# An antibody Fv against a bacterial GIY-YIG domain

The starting design was an antibody Fv set against the strands and helices of a bacterial GIY-YIG domain-containing protein.

Target sequence: MYFTYILYSLINNQYYIGCTNNLNDRIKRHNSGKVRSTKSYKPWKLVYKEAYNTLSEARKRESQIKSWHKRATIEKLINGLIV

Starting heavy and light chains: VH: EVQLQQSGAELVRPGASVKLSCTASGFTFTDYSMHWVKQRPEQGLEWIGRISIKYGYTRYAPKFQDKATITADTSSNTAYLQLSSLTSEDTAVYYCTRFDYDNGRLLDYWGQGTTLTVSS VL: DIQMTQTTSSLSASLGDRVTISCRASQDIFYNLNWYQQKPDGTVKLLIYYTDLLQSGVPSRFSGSGSGTDYSLTISNLEQEDIATYFCQQDLSEPYTFGGGTKLEIK

Backbone model:
Amino acid sequence: MYFTYILYSLINNQYYIGCTNNLNDRIKRHNSGKVRSTKSYKPWKLVYKEAYNTLSEARKRESQIKSWHKRATIEKLINGLIV
Amino acid sequence: EVQLQQSGAELVRPGASVKLSCTASGFTFTDYSMHWVKQRPEQGLEWIGRISIKYGYTRYAPKFQDKATITADTSSNTAYLQLSSLTSEDTAVYYCTRFDYDNGRLLDYWGQGTTLTVSS
Amino acid sequence: DIQMTQTTSSLSASLGDRVTISCRASQDIFYNLNWYQQKPDGTVKLLIYYTDLLQSGVPSRFSGSGSGTDYSLTISNLEQEDIATYFCQQDLSEPYTFGGGTKLEIK
């Protein structure tokens, strides 16, 4: 089971998009400062996830979400307004 | 300074409809979502659904999909919960609460509650 | 739907005590756990969000902890004003769901 996920920084309200096969461990790593790109704005809250059978599917979705480059579009996804 | 003022207690007959209101002050109403929660002593707290004023859409818990309609009027800063085809199971206290998209993404303030009694 | 369980429905303690209220989720909620206080008059206030972060204006004698499916609220140095019912709530996914509540009384 692989997940595409979105984290929300409780410090600066930024979103971070990633994928993983172990969501609980990955969130722990973000919040313990073990991920360079996210450590400066911890703590991070999980606000969205999607499950996939393969890593390839999860990475494709991750890249799609990152390609939007718009906060408003990410927020629409989180709130179920778009797919 | 944030306030959510709910309408007064309602006594209604089975089969009727009722519309409960929640008037917001002390914040920019259109930047938030308004959520509704039902409380019965033996059933606890149940999330009914929400209206996103910011994004203009609604969502309901499955068990309330055919029972509840949530609307809002931005000119009066008021959210509404309409309940249809009332039965004794709808007797409860109903709360409105706001969701802050930009500061924690959580339900942070609650109204005082409205008691609805459905009685023949 | 994610089920939230508070197995202790009521709890008696003395002023100055430390009390711990437990909450369990039916699946991992990834720290997306909030605590609410409902006073006897029905007033509901957010105490703690995201497992252990205090809402503004909440006394530091309230604290939260947990991970995975198991979470708790601790009230240290219990005061008279802490007489209330305490609810946990998950906000990982809609429908949001609440624990059954733990009623705290001063003996």

All structures and binding effects described here were computed rather than measured. Numbering is sequential along each chain; antibody residues are labelled heavy or light, and unlabelled residues belong to the target.

Heavy CDR-H2 lay against Glu75, Asn79 and Leu81, while CDR-H3 hydrogen-bonded to Asn13, Tyr15 and Lys45. Light Phe30 rested on Leu23, Asn24, Ile27, Leu46 and Lys49, with light Tyr31 alongside. Light Tyr50 covered Leu10, Trp44 and Lys45, and light Asp91 formed a salt bridge with Lys45.

## 1. Light 50

Mutating light tyrosine 50 to aspartate was predicted to weaken binding greatly. The CDR-L2 tyrosine had packed against the target and hydrogen-bonded to the Trp44 backbone; with aspartate, no reliable placement emerged. A short, charged side chain probably suited this largely nonpolar patch poorly, despite the nearby Lys45.

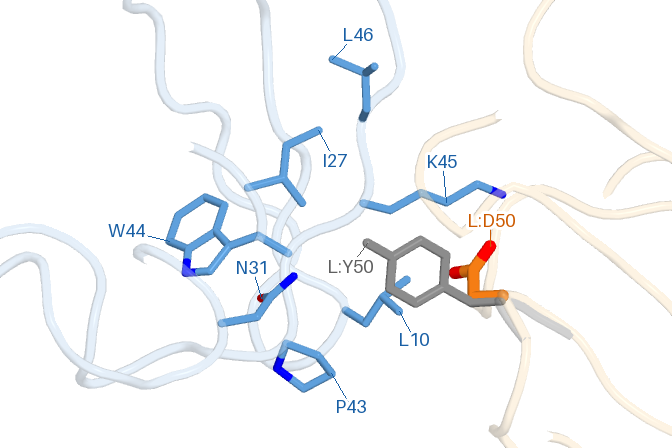
Light tyrosine 50 to aspartate, overlaid on the earlier pose near Leu10, Trp44 and Lys45, with the old side chain gray, the new one orange and target residues blue. These views use one predicted model apiece and draw its polar contacts as dashes; a bond that most other predictions lack is treated as absent in the text.

## 2. Heavy 104

The mutation of heavy glycine 104 to arginine was predicted to stabilize binding. This CDR-H3 position kept its backbone hydrogen bond to Lys45, and neighboring heavy Arg105 gained packing against Tyr15. The new side chain made no clear contact, so the benefit may have come from restraining a flexible loop. This candidate became the best design so far.

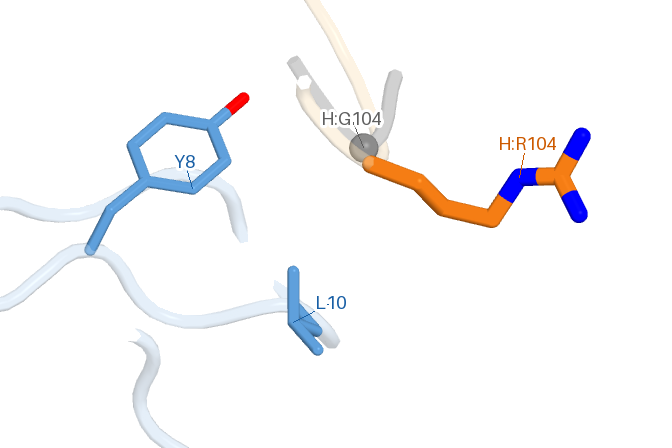
Heavy glycine 104 to arginine, with Tyr8 and Leu10.

## 3. Heavy 101, 102 and 105, light 50

This candidate combined heavy tyrosine 101 to arginine, aspartate 102 to tyrosine and arginine 105 to tyrosine with light tyrosine 50 to valine. Against the best design so far, it held a large predicted advantage, and all four mutations were carried forward.

Replacing heavy Asp102 removed a negative charge close to Glu75. Heavy Tyr105 packed against Tyr8, Lys45 and Val47, where the arginine had engaged Tyr8 and Tyr15; both bonded to Lys45 through the backbone. Heavy 101 remained peripheral. Light Val50 kept only the Lys45 contact, light Leu53 reached Pro43, and heavy Tyr55 released Glu75 and Asn79. Less repulsion and better strand coverage plausibly helped, but no mutation could be credited alone.

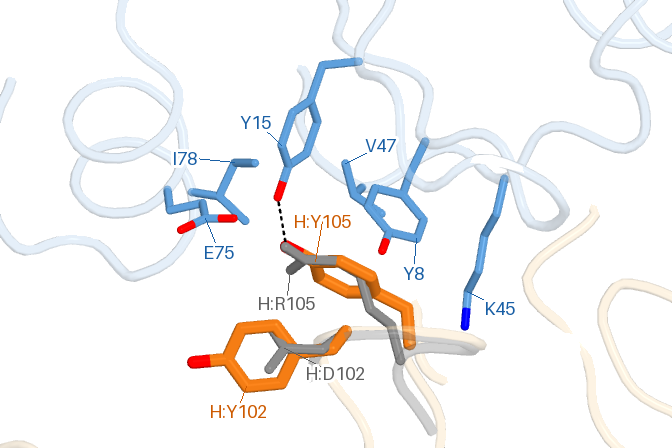
Heavy arginine 105 to tyrosine and aspartate 102 to tyrosine, with Tyr8, Tyr15, Lys45, Val47 and Glu75.

## 4. Heavy 101, 102 and 105, light 92

With heavy arginine 101 to phenylalanine, tyrosine 102 to isoleucine, tyrosine 105 to phenylalanine and light leucine 92 to tryptophan applied, predicted binding was sharply reduced. Yet heavy Phe105 preserved the tyrosine's contacts, heavy Ile102 added a backbone bond to Asn13, and light Trp92 spread from Lys49 onto Leu46, Val47 and Tyr48. The contacts did not explain the loss.

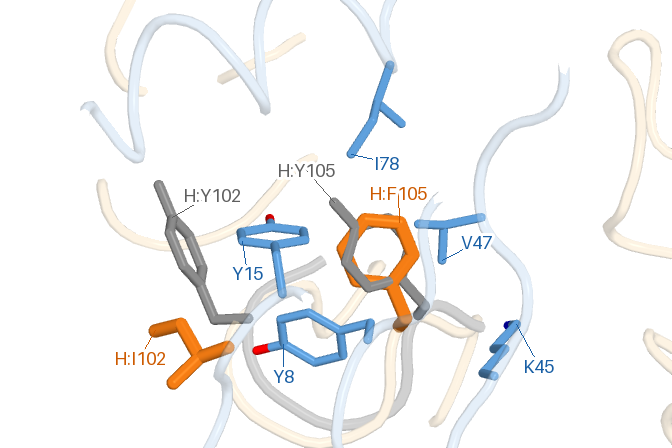
Heavy tyrosine 105 to phenylalanine and tyrosine 102 to isoleucine, with Tyr8, Tyr15, Lys45 and Val47.

## 5. Light 31, 49, 50 and 53

Together, light tyrosine 31 to histidine, tyrosine 49 to glycine, valine 50 to proline and leucine 53 to valine weakened predicted binding. Light His31 still bonded to Asn24, though no longer to its backbone, and light Val53 still met Pro43. Light framework position 49 lost its contact with Leu10, which light Pro50 picked up. Glycine and proline may have disturbed CDR-L2, but their effects were not isolated.

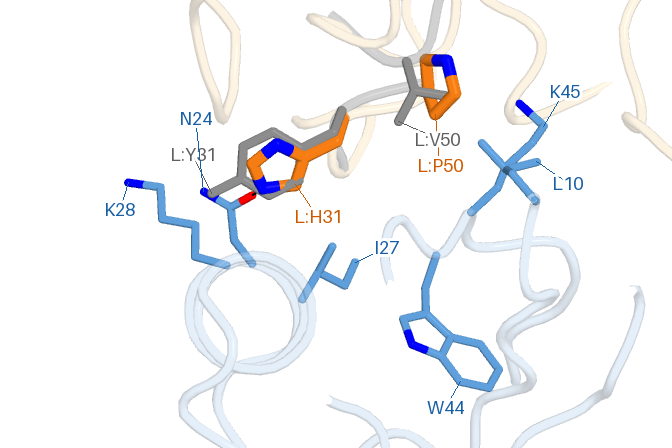
Light tyrosine 31 to histidine and valine 50 to proline, with Leu10, Asn24, Ile27, Lys28 and Lys45.

## 6. Light 28

Changing light aspartate 28 to phenylalanine was stabilizing for modelled binding. This CDR-L1 position exchanged a hydrogen bond to Asn24 for packing against it. Asn24 gained hydrogen bonds from light Tyr31 and light Ser67, while heavy Arg101 bonded to Asn79. The ring apparently covered the helix surface while other residues satisfied the amide. The mutation was carried forward.

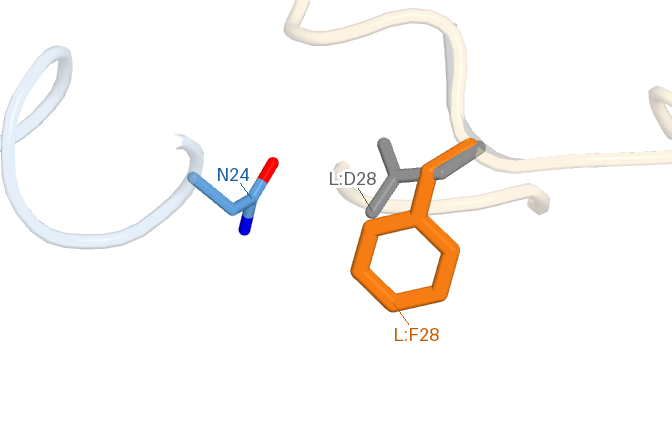
Light aspartate 28 to phenylalanine, with Asn24.

## 7. Light 30

Light phenylalanine 30 to tryptophan left the best design so far with a large advantage in predicted binding. The bigger ring reached Phe3 but lost Ile27, and the bonds from heavy Arg101 to Asn79 and light Ser67 to Asn24 disappeared. Tryptophan probably fitted this site between helix and strand less well and shifted the antibody.

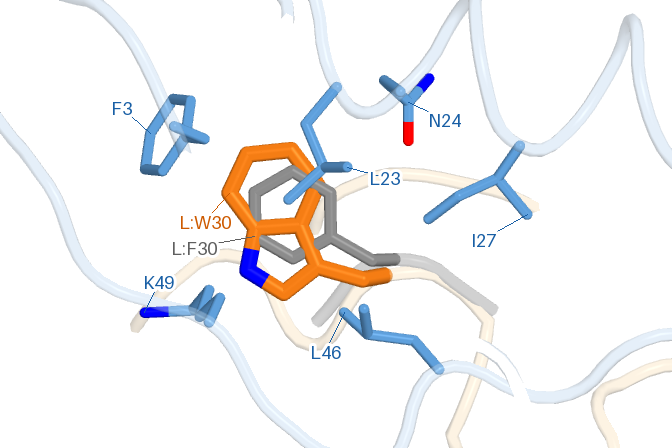
Light phenylalanine 30 to tryptophan, with Phe3, Leu23, Ile27, Leu46 and Lys49.

## 8. Heavy 106

With heavy leucine 106 mutated to glutamine, predicted binding was essentially maintained. Either side chain only grazed Lys45, which probably explained the tolerance, although heavy Tyr105 lost a hydrogen bond it had been making to Tyr15. The leucine was retained.

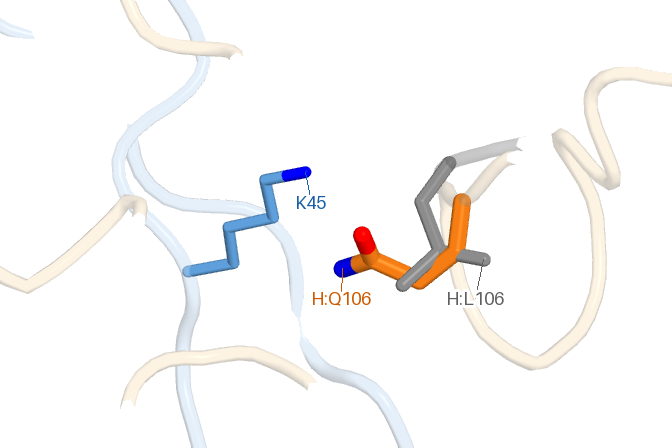
Heavy leucine 106 to glutamine, with Lys45.

## 9. Heavy 105, light 30, 31 and 92

Heavy tyrosine 105 to asparagine, together with light phenylalanine 30 to tyrosine, tyrosine 31 to tryptophan and leucine 92 to tryptophan, greatly weakened predicted binding. No dependable pose remained. The candidate removed the ring covering Tyr8, Lys45 and Val47 while enlarging three side chains facing Asn24, Ile27 or Lys49. Lost packing, crowding or both could have been responsible.

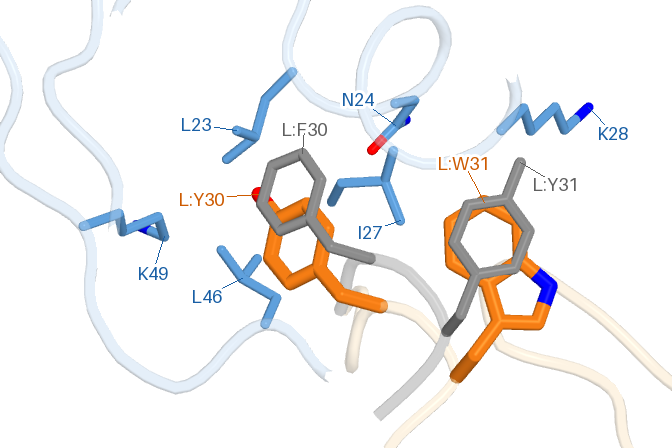
Light phenylalanine 30 to tyrosine and tyrosine 31 to tryptophan, with Leu23, Asn24, Ile27, Lys28 and Leu46.

## 10. Light 50

The mutation of light valine 50 to lysine was predicted to be strongly destabilizing for binding. Valine had rested against Lys45, whereas the lysine candidate could not be placed with confidence. Repulsion from Lys45 was plausible, but aspartate had also fared badly here, suggesting that the site disfavored burying either charge.

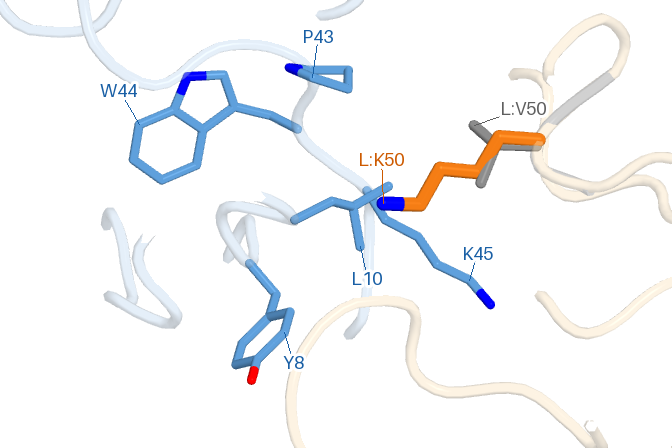
Light valine 50 to lysine, overlaid on the earlier pose near Leu10, Trp44 and Lys45.

## 11. Light 28

Light phenylalanine 28 to tyrosine roughly tied with the best design so far in predicted binding. Both rings lay against Asn24, so the hydroxyl seemed to add little. The bond between heavy Arg101 and Asn79 vanished without evident cost. Phenylalanine stayed.

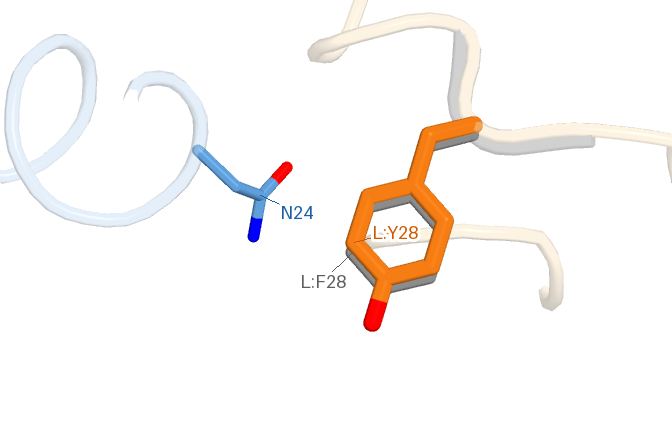
Light phenylalanine 28 to tyrosine, with Asn24.

## 12. Heavy 101 and 105, light 30 and 53

With heavy arginine 101 to serine and tyrosine 105 to tryptophan, plus light phenylalanine 30 to tyrosine and leucine 53 to arginine, binding was expected to be reduced. Both light positions kept their partners. Heavy Ser101 lost the bond to Asn79, and heavy Trp105 packed broadly but gave up the hydrogen bonds to Tyr15 and Lys45. These losses may have contributed, though the cause could not be assigned.

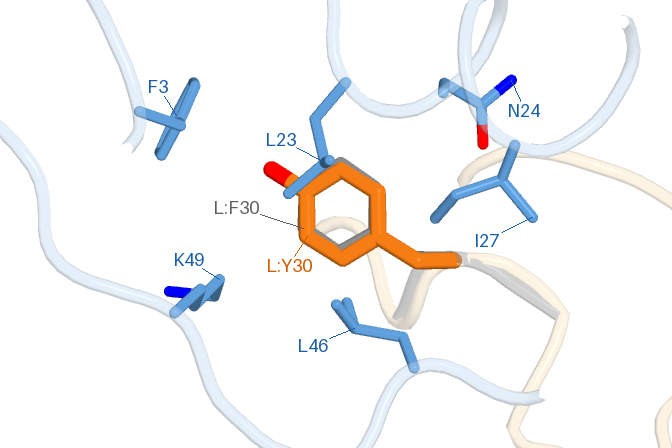
Light phenylalanine 30 to tyrosine, with Leu23, Asn24, Ile27, Leu46 and Lys49.

## 13. Light 53

Mutating light leucine 53 to serine weakened predicted binding. Leucine had packed against Pro43, which the small, polar serine scarcely reached. CDR-H3 also lost backbone bonds to Asn13 and Lys45, and new contacts with Tyr8, Glu75 and Lys28 did not compensate. Covering the proline probably helped seat the antibody.

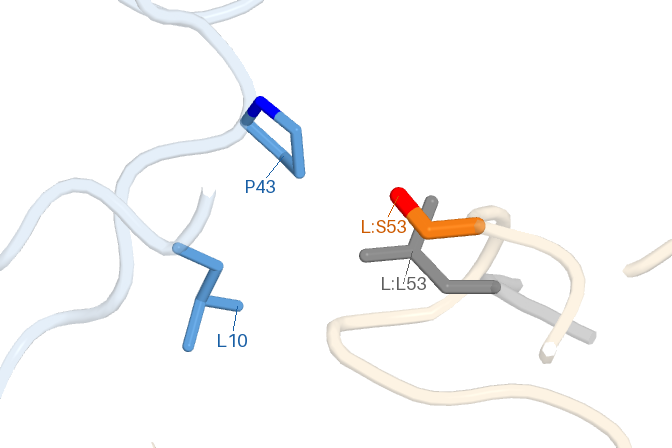
Light leucine 53 to serine, with Leu10 and Pro43.

## 14. Light 30

Changing light phenylalanine 30 to lysine was severely destabilizing for modelled binding and left no credible pose. A flexible cation had replaced the ring among Leu23, Ile27 and Leu46, probably sacrificing hydrophobic packing while bringing a like charge near Lys49.

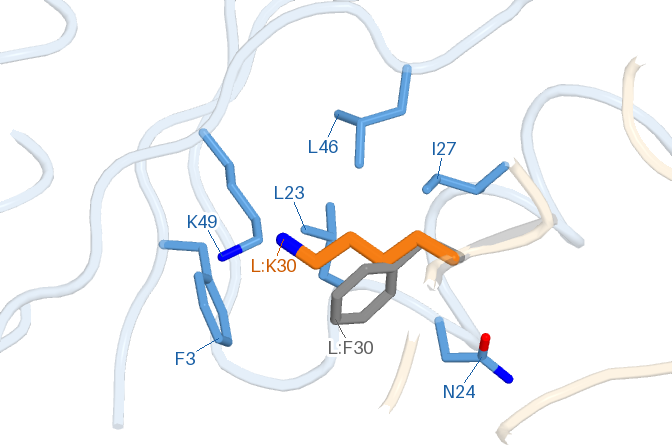
Light phenylalanine 30 to lysine, overlaid on the earlier pose near Leu23, Ile27, Leu46 and Lys49.

## 15. Heavy 101, 102 and 104, light 50

This candidate combined heavy arginine 101 to serine, tyrosine 102 to alanine and arginine 104 to serine with light valine 50 to tyrosine. The predicted advantage lay heavily with the best design so far. Light Tyr50 recovered its original contacts, but heavy 101 lost its bonds to Tyr8 and Asn79, heavy 105 its backbone bond to Lys45, and light Tyr31 its hold on Asn24. Shrinking three CDR-H3 side chains may have loosened the loop, although the restored tyrosine could not be ruled out.

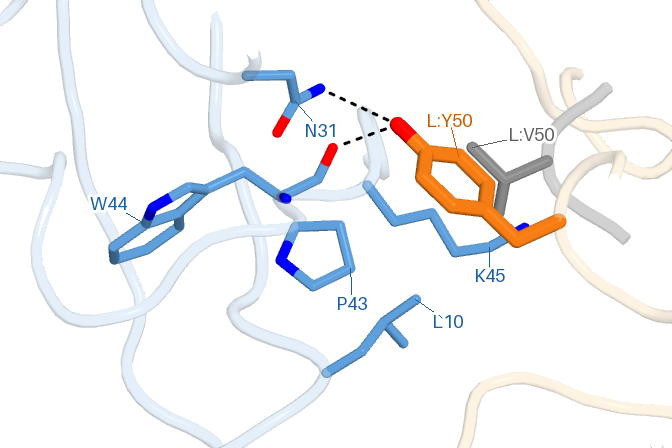
Light valine 50 to tyrosine, with Leu10, Pro43, Trp44 and Lys45.

## What the target wanted from a binder

Candidate 6 was the best design overall, with a confidently modelled interface and far better predicted binding than the start. It carried heavy Arg101, Tyr102, Arg104 and Tyr105, and light Phe28 and Val50.

Final sequences: VH: EVQLQQSGAELVRPGASVKLSCTASGFTFTDYSMHWVKQRPEQGLEWIGRISIKYGYTRYAPKFQDKATITADTSSNTAYLQLSSLTSEDTAVYYCTRFDRYNRYLLDYWGQGTTLTVSS VL: DIQMTQTTSSLSASLGDRVTISCRASQFIFYNLNWYQQKPDGTVKLLIYVTDLLQSGVPSRFSGSGSGTDYSLTISNLEQEDIATYFCQQDLSEPYTFGGGTKLEIK

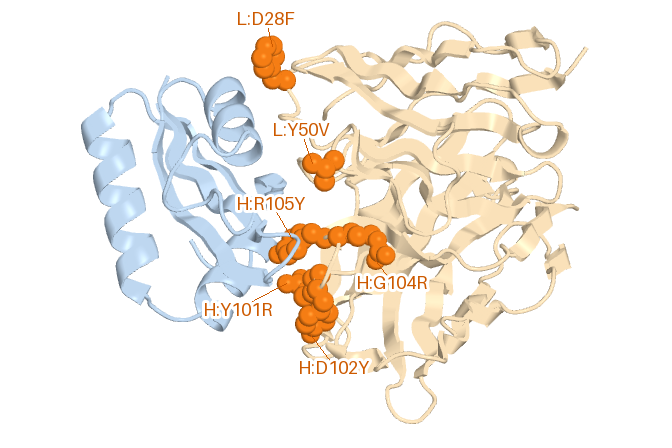
The final complex, with the target pale blue, the antibody pale orange and side chains differing from the start as orange spheres.

On the helix side, the predictions favored phenylalanine at light 30, among Leu23, Ile27 and Leu46, and an aromatic ring at light 28 against Asn24. Along the strands, they favored an uncharged residue such as valine at light 50 and a nonpolar one such as leucine at light 53, over Pro43. Light Asp91 paired with Lys45 in both the starting and final designs, but was never varied.

In CDR-H3, the favored arrangement set heavy Tyr105 across Tyr8, Lys45 and Val47, with backbone bonds from heavy 101 and 102 to Tyr8 and no acid facing Glu75, though these positions only ever changed in combination. Arginine was preferred to glycine at heavy 104, and heavy 106 tolerated glutamine.

The predictions argued against either charge at light 50, lysine or tryptophan at light 30, and serine at light 53. Larger rings that reached more of the target did not, for that reason alone, improve predicted binding.